Mutating a nanobody against ribosomal protein uL6

The target is large ribosomal subunit protein uL6 from Leptospirillum: MSRIGKKPIQVPKGVTVKIDKLNLHIKGPHGEMHHTLPHGFSVSQENDLLTVVRPSDNGKDKALHGLHRSLINNMVTGVAQPFKRVLEISGVGYRAQLSGQNLSMTLGFTKPVEMTLPPQVKGTVEKQTVITLTSFDKELLGQFSSEIKQAKPVEPYKGKGIRFEGEKVRRKEGKTGKK

The starting nanobody, numbered sequentially rather than by an antibody scheme: QVQLVESGGGLVQAGGSLRLSCAASGRTFGIHAMGWFRQAQGKEREFVATISWRNGNAYYTNSVKGRFTISRDDATNTVYLQMNSLKPEDTAIYYCAASPWVRGDGLDDPENYQYWGQGTQVTVSS

A model of the two together, with the target as the first chain:
Amino acid sequence: MSRIGKKPIQVPKGVTVKIDKLNLHIKGPHGEMHHTLPHGFSVSQENDLLTVVRPSDNGKDKALHGLHRSLINNMVTGVAQPFKRVLEISGVGYRAQLSGQNLSMTLGFTKPVEMTLPPQVKGTVEKQTVITLTSFDKELLGQFSSEIKQAKPVEPYKGKGIRFEGEKVRRKEGKTGKK
Amino acid sequence: QVQLVESGGGLVQAGGSLRLSCAASGRTFGIHAMGWFRQAQGKEREFVATISWRNGNAYYTNSVKGRFTISRDDATNTVYLQMNSLKPEDTAIYYCAASPWVRGDGLDDPENYQYWGQGTQVTVSS
């Protein structure tokens, strides 16, 4: 009995997927990732489409099916074109500096906050206040970006601290040149 | 996305020893310090010991110096707390904590640790 899920995953040009039972090896121009499916699951490839197949229709397997399809989709997407996150620092005297893989942030503590970029994450810092991060690994990028923000989360009223780019666009002061 | 699991707690007589362990799993790259806090019934959580992943230096609260030893195993991302010469006042829930930041003045402040375990009970009887 087929347990094929509804949404095939599009494999971008330049991405290779090797399937060995439960193990997937996903390679692209920007990196490579490995994924292991839960017991009872399978994946099939037809041309540039991947289909994840669950072993049953029970609730646990439906949940795992959606999760693993999403993870594999992120992997094939990310190795083709890396994901990006932008963080912004606000506050007088608050700043960031990146030297190699060492991120140093002055955030009002007694000493700067130091963090190390994972090898799979590339970063740049502009004007000492805008941190741009890229990675083929979406989950790693998200975790590392969240760790940066959590060093000094932006405060709700004065806007001092670290914010994600999209987080503050909706809270920018209303159109200041209101007509 | 980092999970910390403590083990090794239990009941011991005064003067005895226990070894706690805490295994870190998930995306553990970038953890710069791991340590132990404890909370006795009706008390605030207090710092016990921490070890830096950068330089391996260990730091202890005064009441445990000479009796407790923190150590690490980089291969397994595990931190250990060897507790010797246990006293009834060491009775508490012991929590493992990890921080992705290096903050020079926050080693004993629980707010500078982002990831926490569920805790393990240590009971020292008279």
């Amino acid at each position: 009995m087929s347990r094929i899920g509804k949404k095939p995953i599009q494999v971008p040009k330049g991405v290779t997927v090797k399937i060995d039972k439960l193990n997937l090896h996903i390679k692209g121009p920007h990196g490579e990732m490995h994924h292991t499916l839960p017991h009872g699951f399978s994946v099939s490839q037809e041309n540039d489409l991947l289909t994840v197949v669950r072993p049953s229709d029970n609730g646990k397997d439906k949940a795992l099916h959606g999760l693993h399809r999403s993870l594999i989709n992120n992997m094939v997407t990310g190795v083709a074109q890396p994901f990006k996150r932008v963080l912004e620092i606000s506050g007088v005297g608050y700043r960031a500096q990146l030297s190699g893989q060492n991120l140093s942030m002055t955030l009002g503590f007694t000493k700067p906050v130091e963090m190390t970029l994972p090898p799979q994450v590339k970063g740049t810092v502009e004007k000492q206040t805008v941190i741009t991060l890229t990675s083929f690994d979406k989950e790693l990028l998200g975790q590392f970006s969240s760790e940066i923000k959590q060093a000094k989360p932006v405060e709700p009223y004065k806007g001092k601290g670290i914010r994600f780019e999209g987080e503050k666009v909706r809270r920018k002061e209303g159109k200041t040149g209101k007509k | 996305q980092v999970q910390l699991v403590e083990s090794g707690g239990g009941l011991v007589q005064a003067g005895g020893s226990l070894r706690l362990s805490c295994a870190a799993s998930g995306r553990t790259f970038g953890i710069h310090a791991m340590g132990w806090f404890r909370q006795a019934q009706g008390k605030e959580r207090e710092f016990v010991a921490t070890i830096s992943w950068r330089n391996g230096n260990a730091y202890y609260t005064n009441s445990v110096k000479g009796r407790f030893t923190i150590s690490r195993d980089d291969a397994t991302n595990t931190v250990y707390l060897q507790m010797n010469s246990l006293k009834p006042e060491d009775t508490a829930i012991y929590y493992c904590a990890a921080s992705p930041w290096v903050r020079g003045d926050g080693l004993d402040d629980p707010e500078n640790y982002q990831y926490w375990g569920q805790g393990t009970q240590v009971t020292v009887s008279s």

Every structure and binding outcome here is a prediction, with no affinity measurement behind it.

Problem 1: Do the nanobody mutations T28->N and S52->K do anything to binding?

Solution: Yes, they greatly weaken predicted binding. Neither T28 in CDR1 nor S52 in CDR2 steadily touches the target, and the variant cannot be placed reliably, so contacts do not explain the loss. The starting design remains the incumbent, the best so far and the base for the next round.

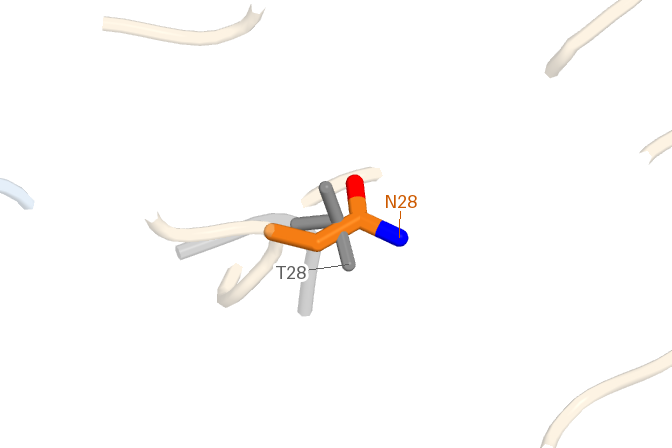
T28->N, with no target residue near enough to draw; close-ups show the old side chain gray, the new one orange and target residues blue. In every panel, a dashed line is a polar contact in that particular model; the text follows the consensus of the predictions, so the two can differ.

Problem 2: Would a variant with P100->K and D105->N bind better or worse than the incumbent?

Solution: Worse, by prediction. In CDR3, P100 rests against target E147 and D105 hydrogen-bonds to target T110. Lysine might seem a natural partner for glutamate, but no dependable pose emerges to show such a pairing. Both mutations are dropped.

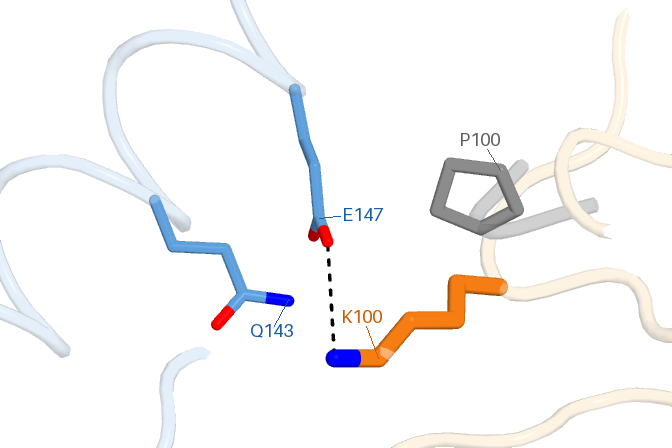
P100->K beside target Q143 and E147.

Problem 3: Following P100->D and G104->M, how does the binder compare with the incumbent?

Solution: It is predicted to bind far worse. Aspartate may repel target E147, while methionine may crowd the loop where G104 only grazes target K111. The variant's placement is uncertain, and either mutation could be responsible.

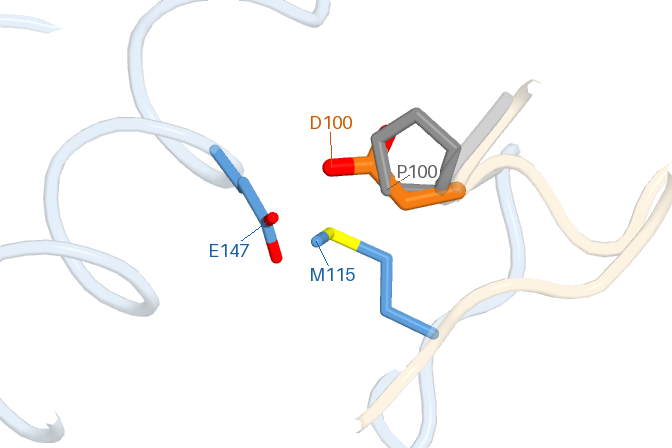
P100->D laid onto the incumbent's pose, with target M115 and E147.

Problem 4: Does T28->N alone do anything to binding?

Solution: Yes, it weakens modelled binding. With no lasting target contact for T28 and no clear pose for the variant, the cause is unknown. The loss is smaller than in round 1, suggesting that S52->K adds harm there.

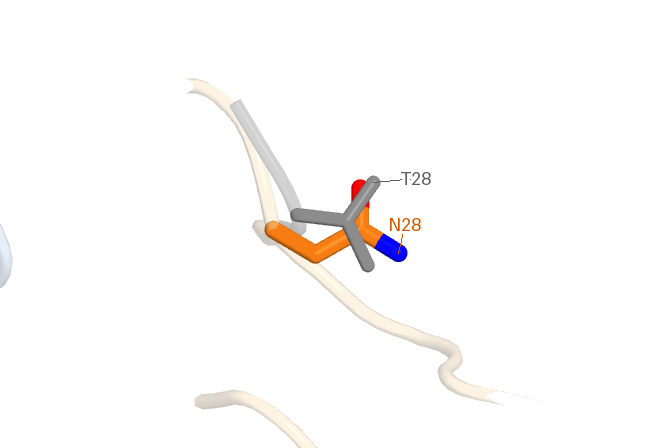
T28->N, with no target residue close enough to show.

Problem 5: Would the W101->Y variant bind better or worse than the incumbent?

Solution: Neither; the prediction is about the same. In CDR3, W101 lies against target V113, M115, Q150 and A151 and hydrogen-bonds to the backbone of E147. Tyrosine still covers V113, M115 and A151, and bonds to the backbones of Q150 and A151 instead. Elsewhere, binder R103 and Q114 gain hydrogen bonds while V102 and D105 lose theirs. Another aromatic ring apparently suits this largely nonpolar patch, but the incumbent keeps tryptophan.

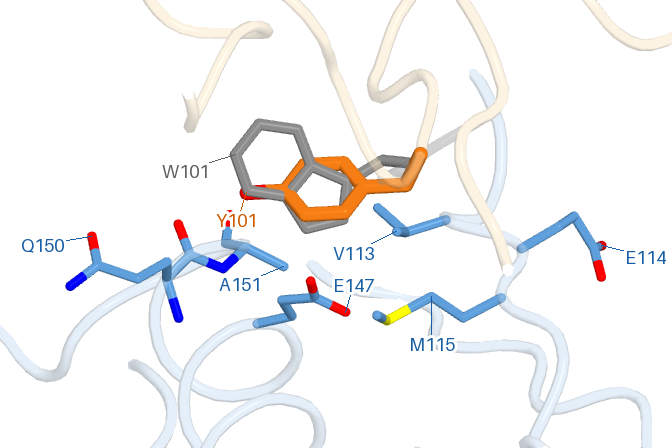
W101->Y among target V113, M115, E147, Q150 and A151.

Problem 6: Following Y115->T, how does binding compare with the incumbent's?

Solution: It is computed to be much weaker. Binder Y115, in CDR3, both leans on target E147 and hydrogen-bonds to it. Threonine keeps a hydroxyl but probably lacks the reach and broad surface of the ring, and the variant finds no convincing pose.

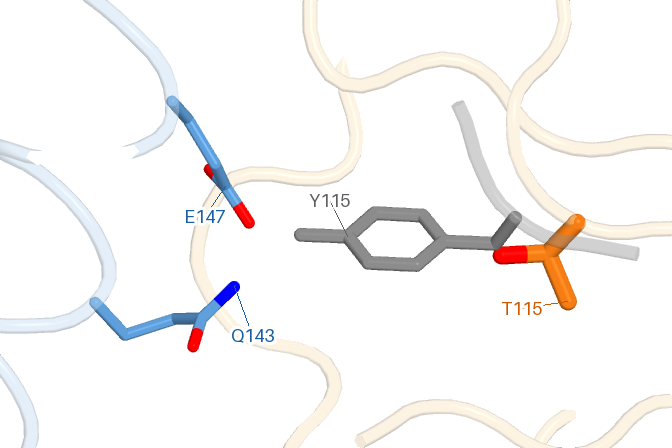
Y115->T near target Q143 and E147.

Problem 7: Do F29->K and Y115->D change binding at all?

Solution: Yes, predicted binding falls steeply. In CDR1, F29 covers target T116, L117, P118 and P119, a mostly nonpolar stretch likely to suit a charged lysine poorly. Aspartate replaces the tyrosine ring with a negative charge that may repel target E147. Without a trustworthy pose, both explanations are inferences.

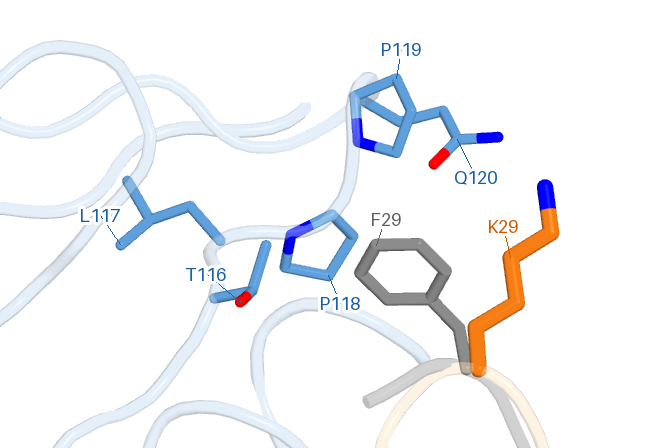
F29->K overlaid on the incumbent's pose, with target T116 through Q120.

Problem 8: Would a variant with F29->G and Y115->S bind better or worse than the incumbent?

Solution: Far worse, the prediction says. The rings that meet target T116 through P119 and E147 are both gone, and the binding geometry becomes uncertain. No charge is added this time, so lost packing or a looser loop may be enough.

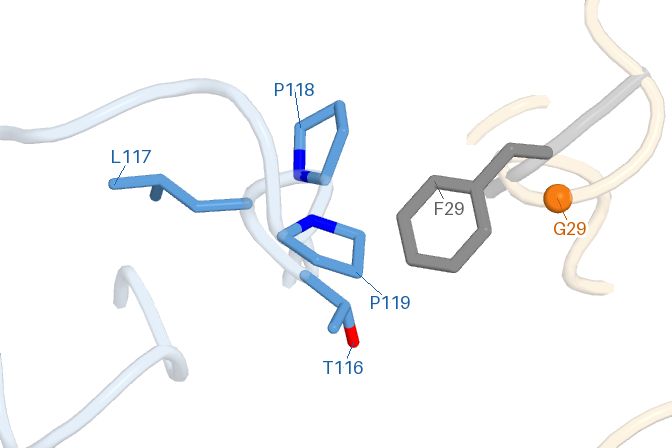
F29->G superimposed on the incumbent's pose, with target T116 through P119.

Problem 9: Following P100->K and R103->P, how does the binder compare with the incumbent?

Solution: It is expected to bind far worse. Binder R103 sits against target F109 and hydrogen-bonds to the backbone of A151; the variant's contacts are unresolved. Proline removes that long side chain and may distort CDR3, although P100->K could share the blame.

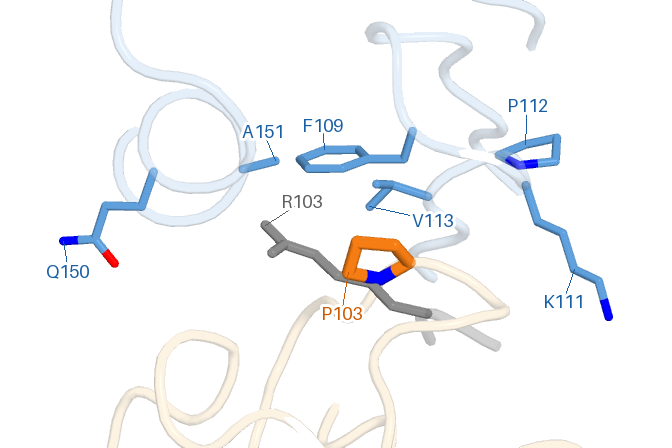
R103->P with target F109, V113, Q150 and A151.

Problem 10: Do F29->W and Q114->N have any effect on binding?

Solution: Yes, they weaken it in the model. Tryptophan may be too bulky where F29 meets target P118 and P119, and asparagine may fall short where binder Q114 touches target Q150. No reliable pose separates these possibilities.

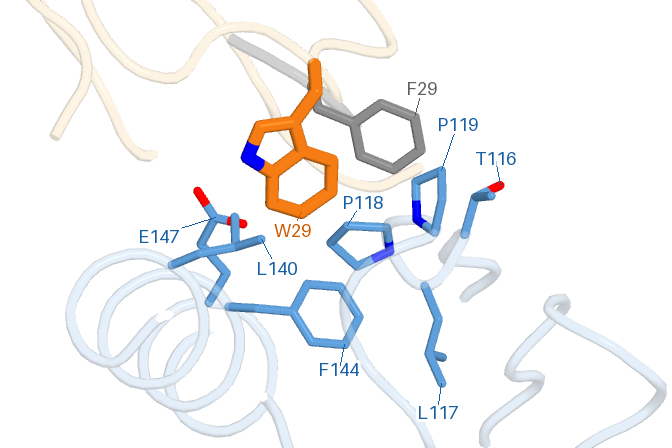
F29->W with target T116 through P119, L140, F144 and E147.

Problem 11: Would the R54->E variant bind better or worse than the incumbent?

Solution: Neither; computed binding is comparable. R54, in CDR2, only brushes target N102, E114 and T116, and glutamate makes no persistent contact. That loose involvement probably explains why reversing the charge matters so little here. Arginine stays.

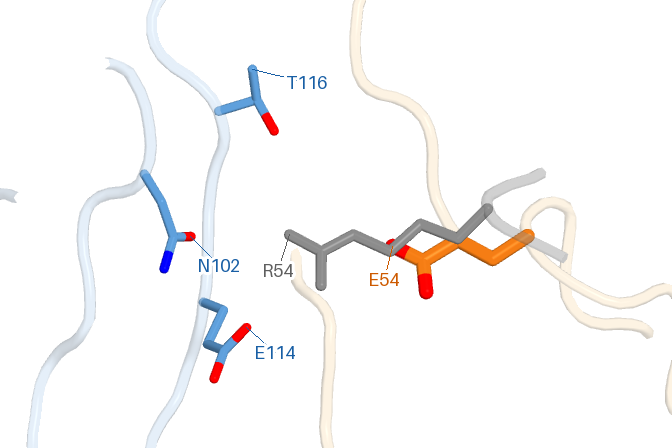
R54->E near target N102, E114 and T116.

Problem 12: Following W101->P, how does the binder measure up to the incumbent?

Solution: Its predicted binding is far worse, and its position on the target is unclear. Unlike tyrosine, proline offers no broad aromatic face to target V113, M115 and A151. It also restricts the backbone, which may reshape CDR3.

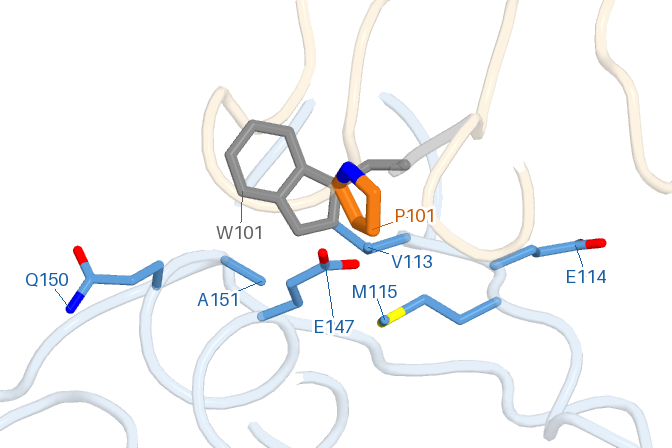
W101->P among target V113, M115, E147, Q150 and A151.

Problem 13: Do H32->E and Q114->I do anything to binding?

Solution: Yes, they greatly strengthen predicted binding. In CDR1, H32 only skims target E114, M115 and T116, whereas glutamate hydrogen-bonds to both the backbone and side chain of T116. A carboxylate is well suited to accepting bonds from neighbouring amide and hydroxyl groups. In CDR3, isoleucine keeps glutamine's contact with target Q150 using a nonpolar side chain. The new bonds are a plausible source of the gain, but neither mutation is tested alone. Both enter the new incumbent.

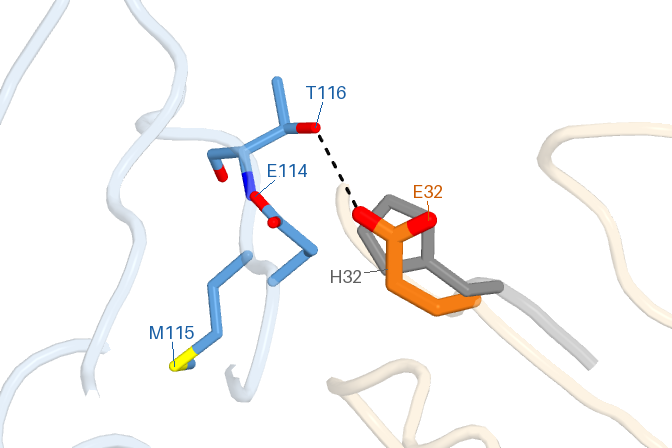
H32->E beside target E114, M115 and T116.

Problem 14: Would a variant with W101->Y and I114->K bind better or worse than this incumbent?

Solution: Far worse in the model, with no well-defined pose. Binder W101 and I114 both touch target Q150, so changing them together may undermine a shared patch. Tyrosine's neutral result in round 5 casts suspicion on lysine, but that result comes from a different background.

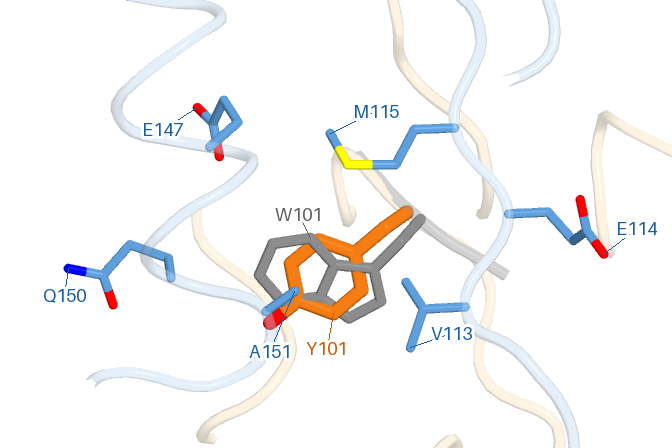
W101->Y with target V113, M115, E147, Q150 and A151.

Problem 15: Following P100->L, how does the binder compare with the incumbent?

Solution: It is predicted to bind much worse. Leucine could in principle replace proline's contact with target E147, yet the variant has no credible placement. Proline's compact, rigid ring may hold CDR3 in shape, which would also fit the losses in variants carrying lysine or aspartate here.

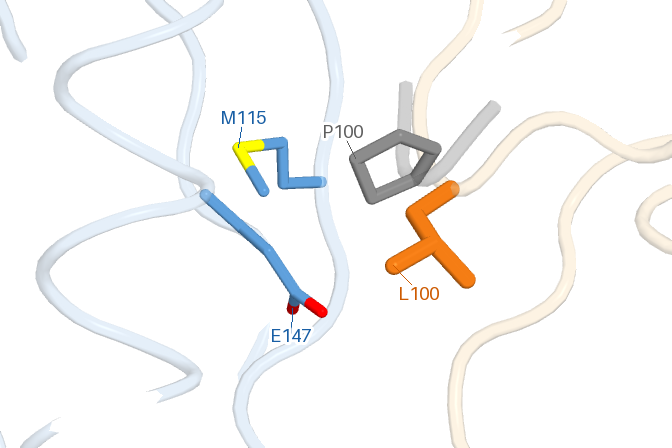
P100->L beside target M115 and E147.

Problem 16: Does Y115->R affect binding at all?

Solution: Yes, it sharply weakens computed binding. Arginine forms a salt bridge with target E147 in place of tyrosine's hydrogen bond and packing. Meanwhile, binder R27 loses its backbone hydrogen bond and packing with target Q143, and binder F29 loses contact with target T116. A charge pair apparently cannot replace the ring's help in seating the nanobody.

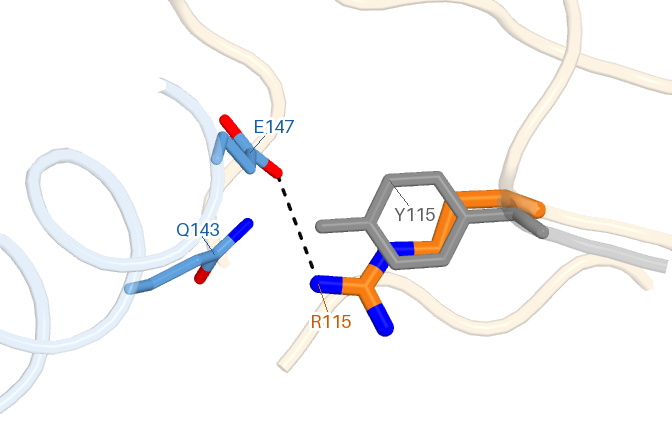
Y115->R near target Q143 and E147.

Problem 17: Would the V102->H variant bind better or worse than the incumbent?

Solution: Better, by prediction. In CDR3, V102 shares a backbone-to-backbone hydrogen bond with target E114. Histidine preserves it and also rests against E114, while binder R54 gains a salt bridge to the same glutamate. These additions likely account for the improvement, and the mutation is kept.

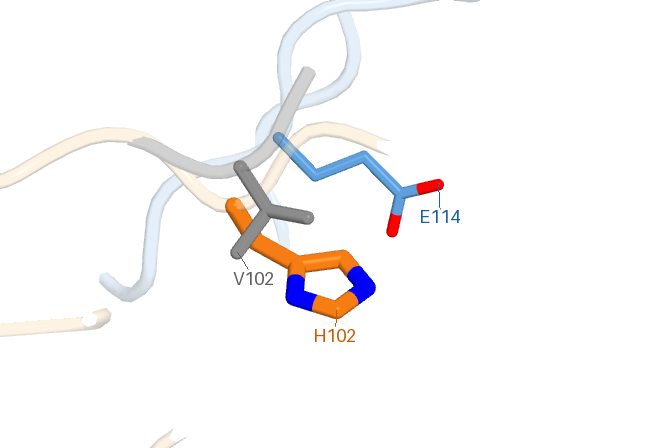
V102->H beside target E114.

The best design carries H32->E, V102->H and Q114->I, has a confidently modelled interface, and is predicted to bind far better than the start: QVQLVESGGGLVQAGGSLRLSCAASGRTFGIEAMGWFRQAQGKEREFVATISWRNGNAYYTNSVKGRFTISRDDATNTVYLQMNSLKPEDTAIYYCAASPWHRGDGLDDPENYIYWGQGTQVTVSS

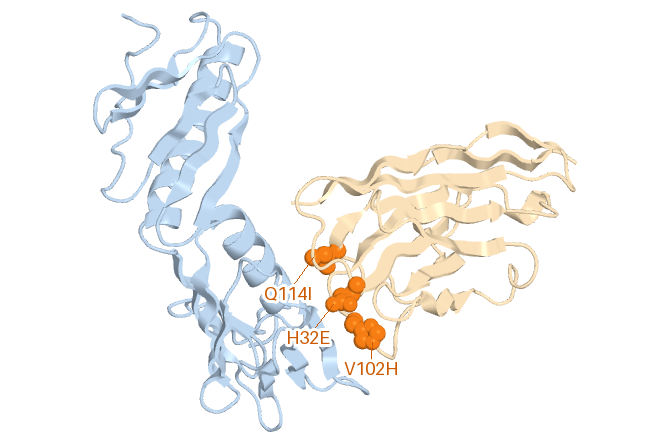
The final complex, with the target pale blue, the binder pale orange and side chains that differ from the start as orange spheres.

For this target, the predictions favor a binder with three aromatic anchors: F29 on the target stretch from T116 to P119, W101 on target V113, M115, Q150 and A151, and Y115 against target E147. Tyrosine can replace W101 in the starting design, while proline is the best residue tried at binder position 100.

Around those anchors, they favor well-placed polar groups: binder E32 bonding to target T116, and binder H102 and R54 engaging target E114. Binder I114 accompanies the large gain, though its own contribution is unknown. Binder R27, R103 and D105 extend the modelled interface to target D137, F109 and T110, respectively.

The predictions argue against swapping the aromatic anchors for small or charged residues, introducing proline at binder position 101 or 103, or giving up packing on target E147 for a positive charge. They also favor keeping binder T28, which appears to matter even without a steady contact.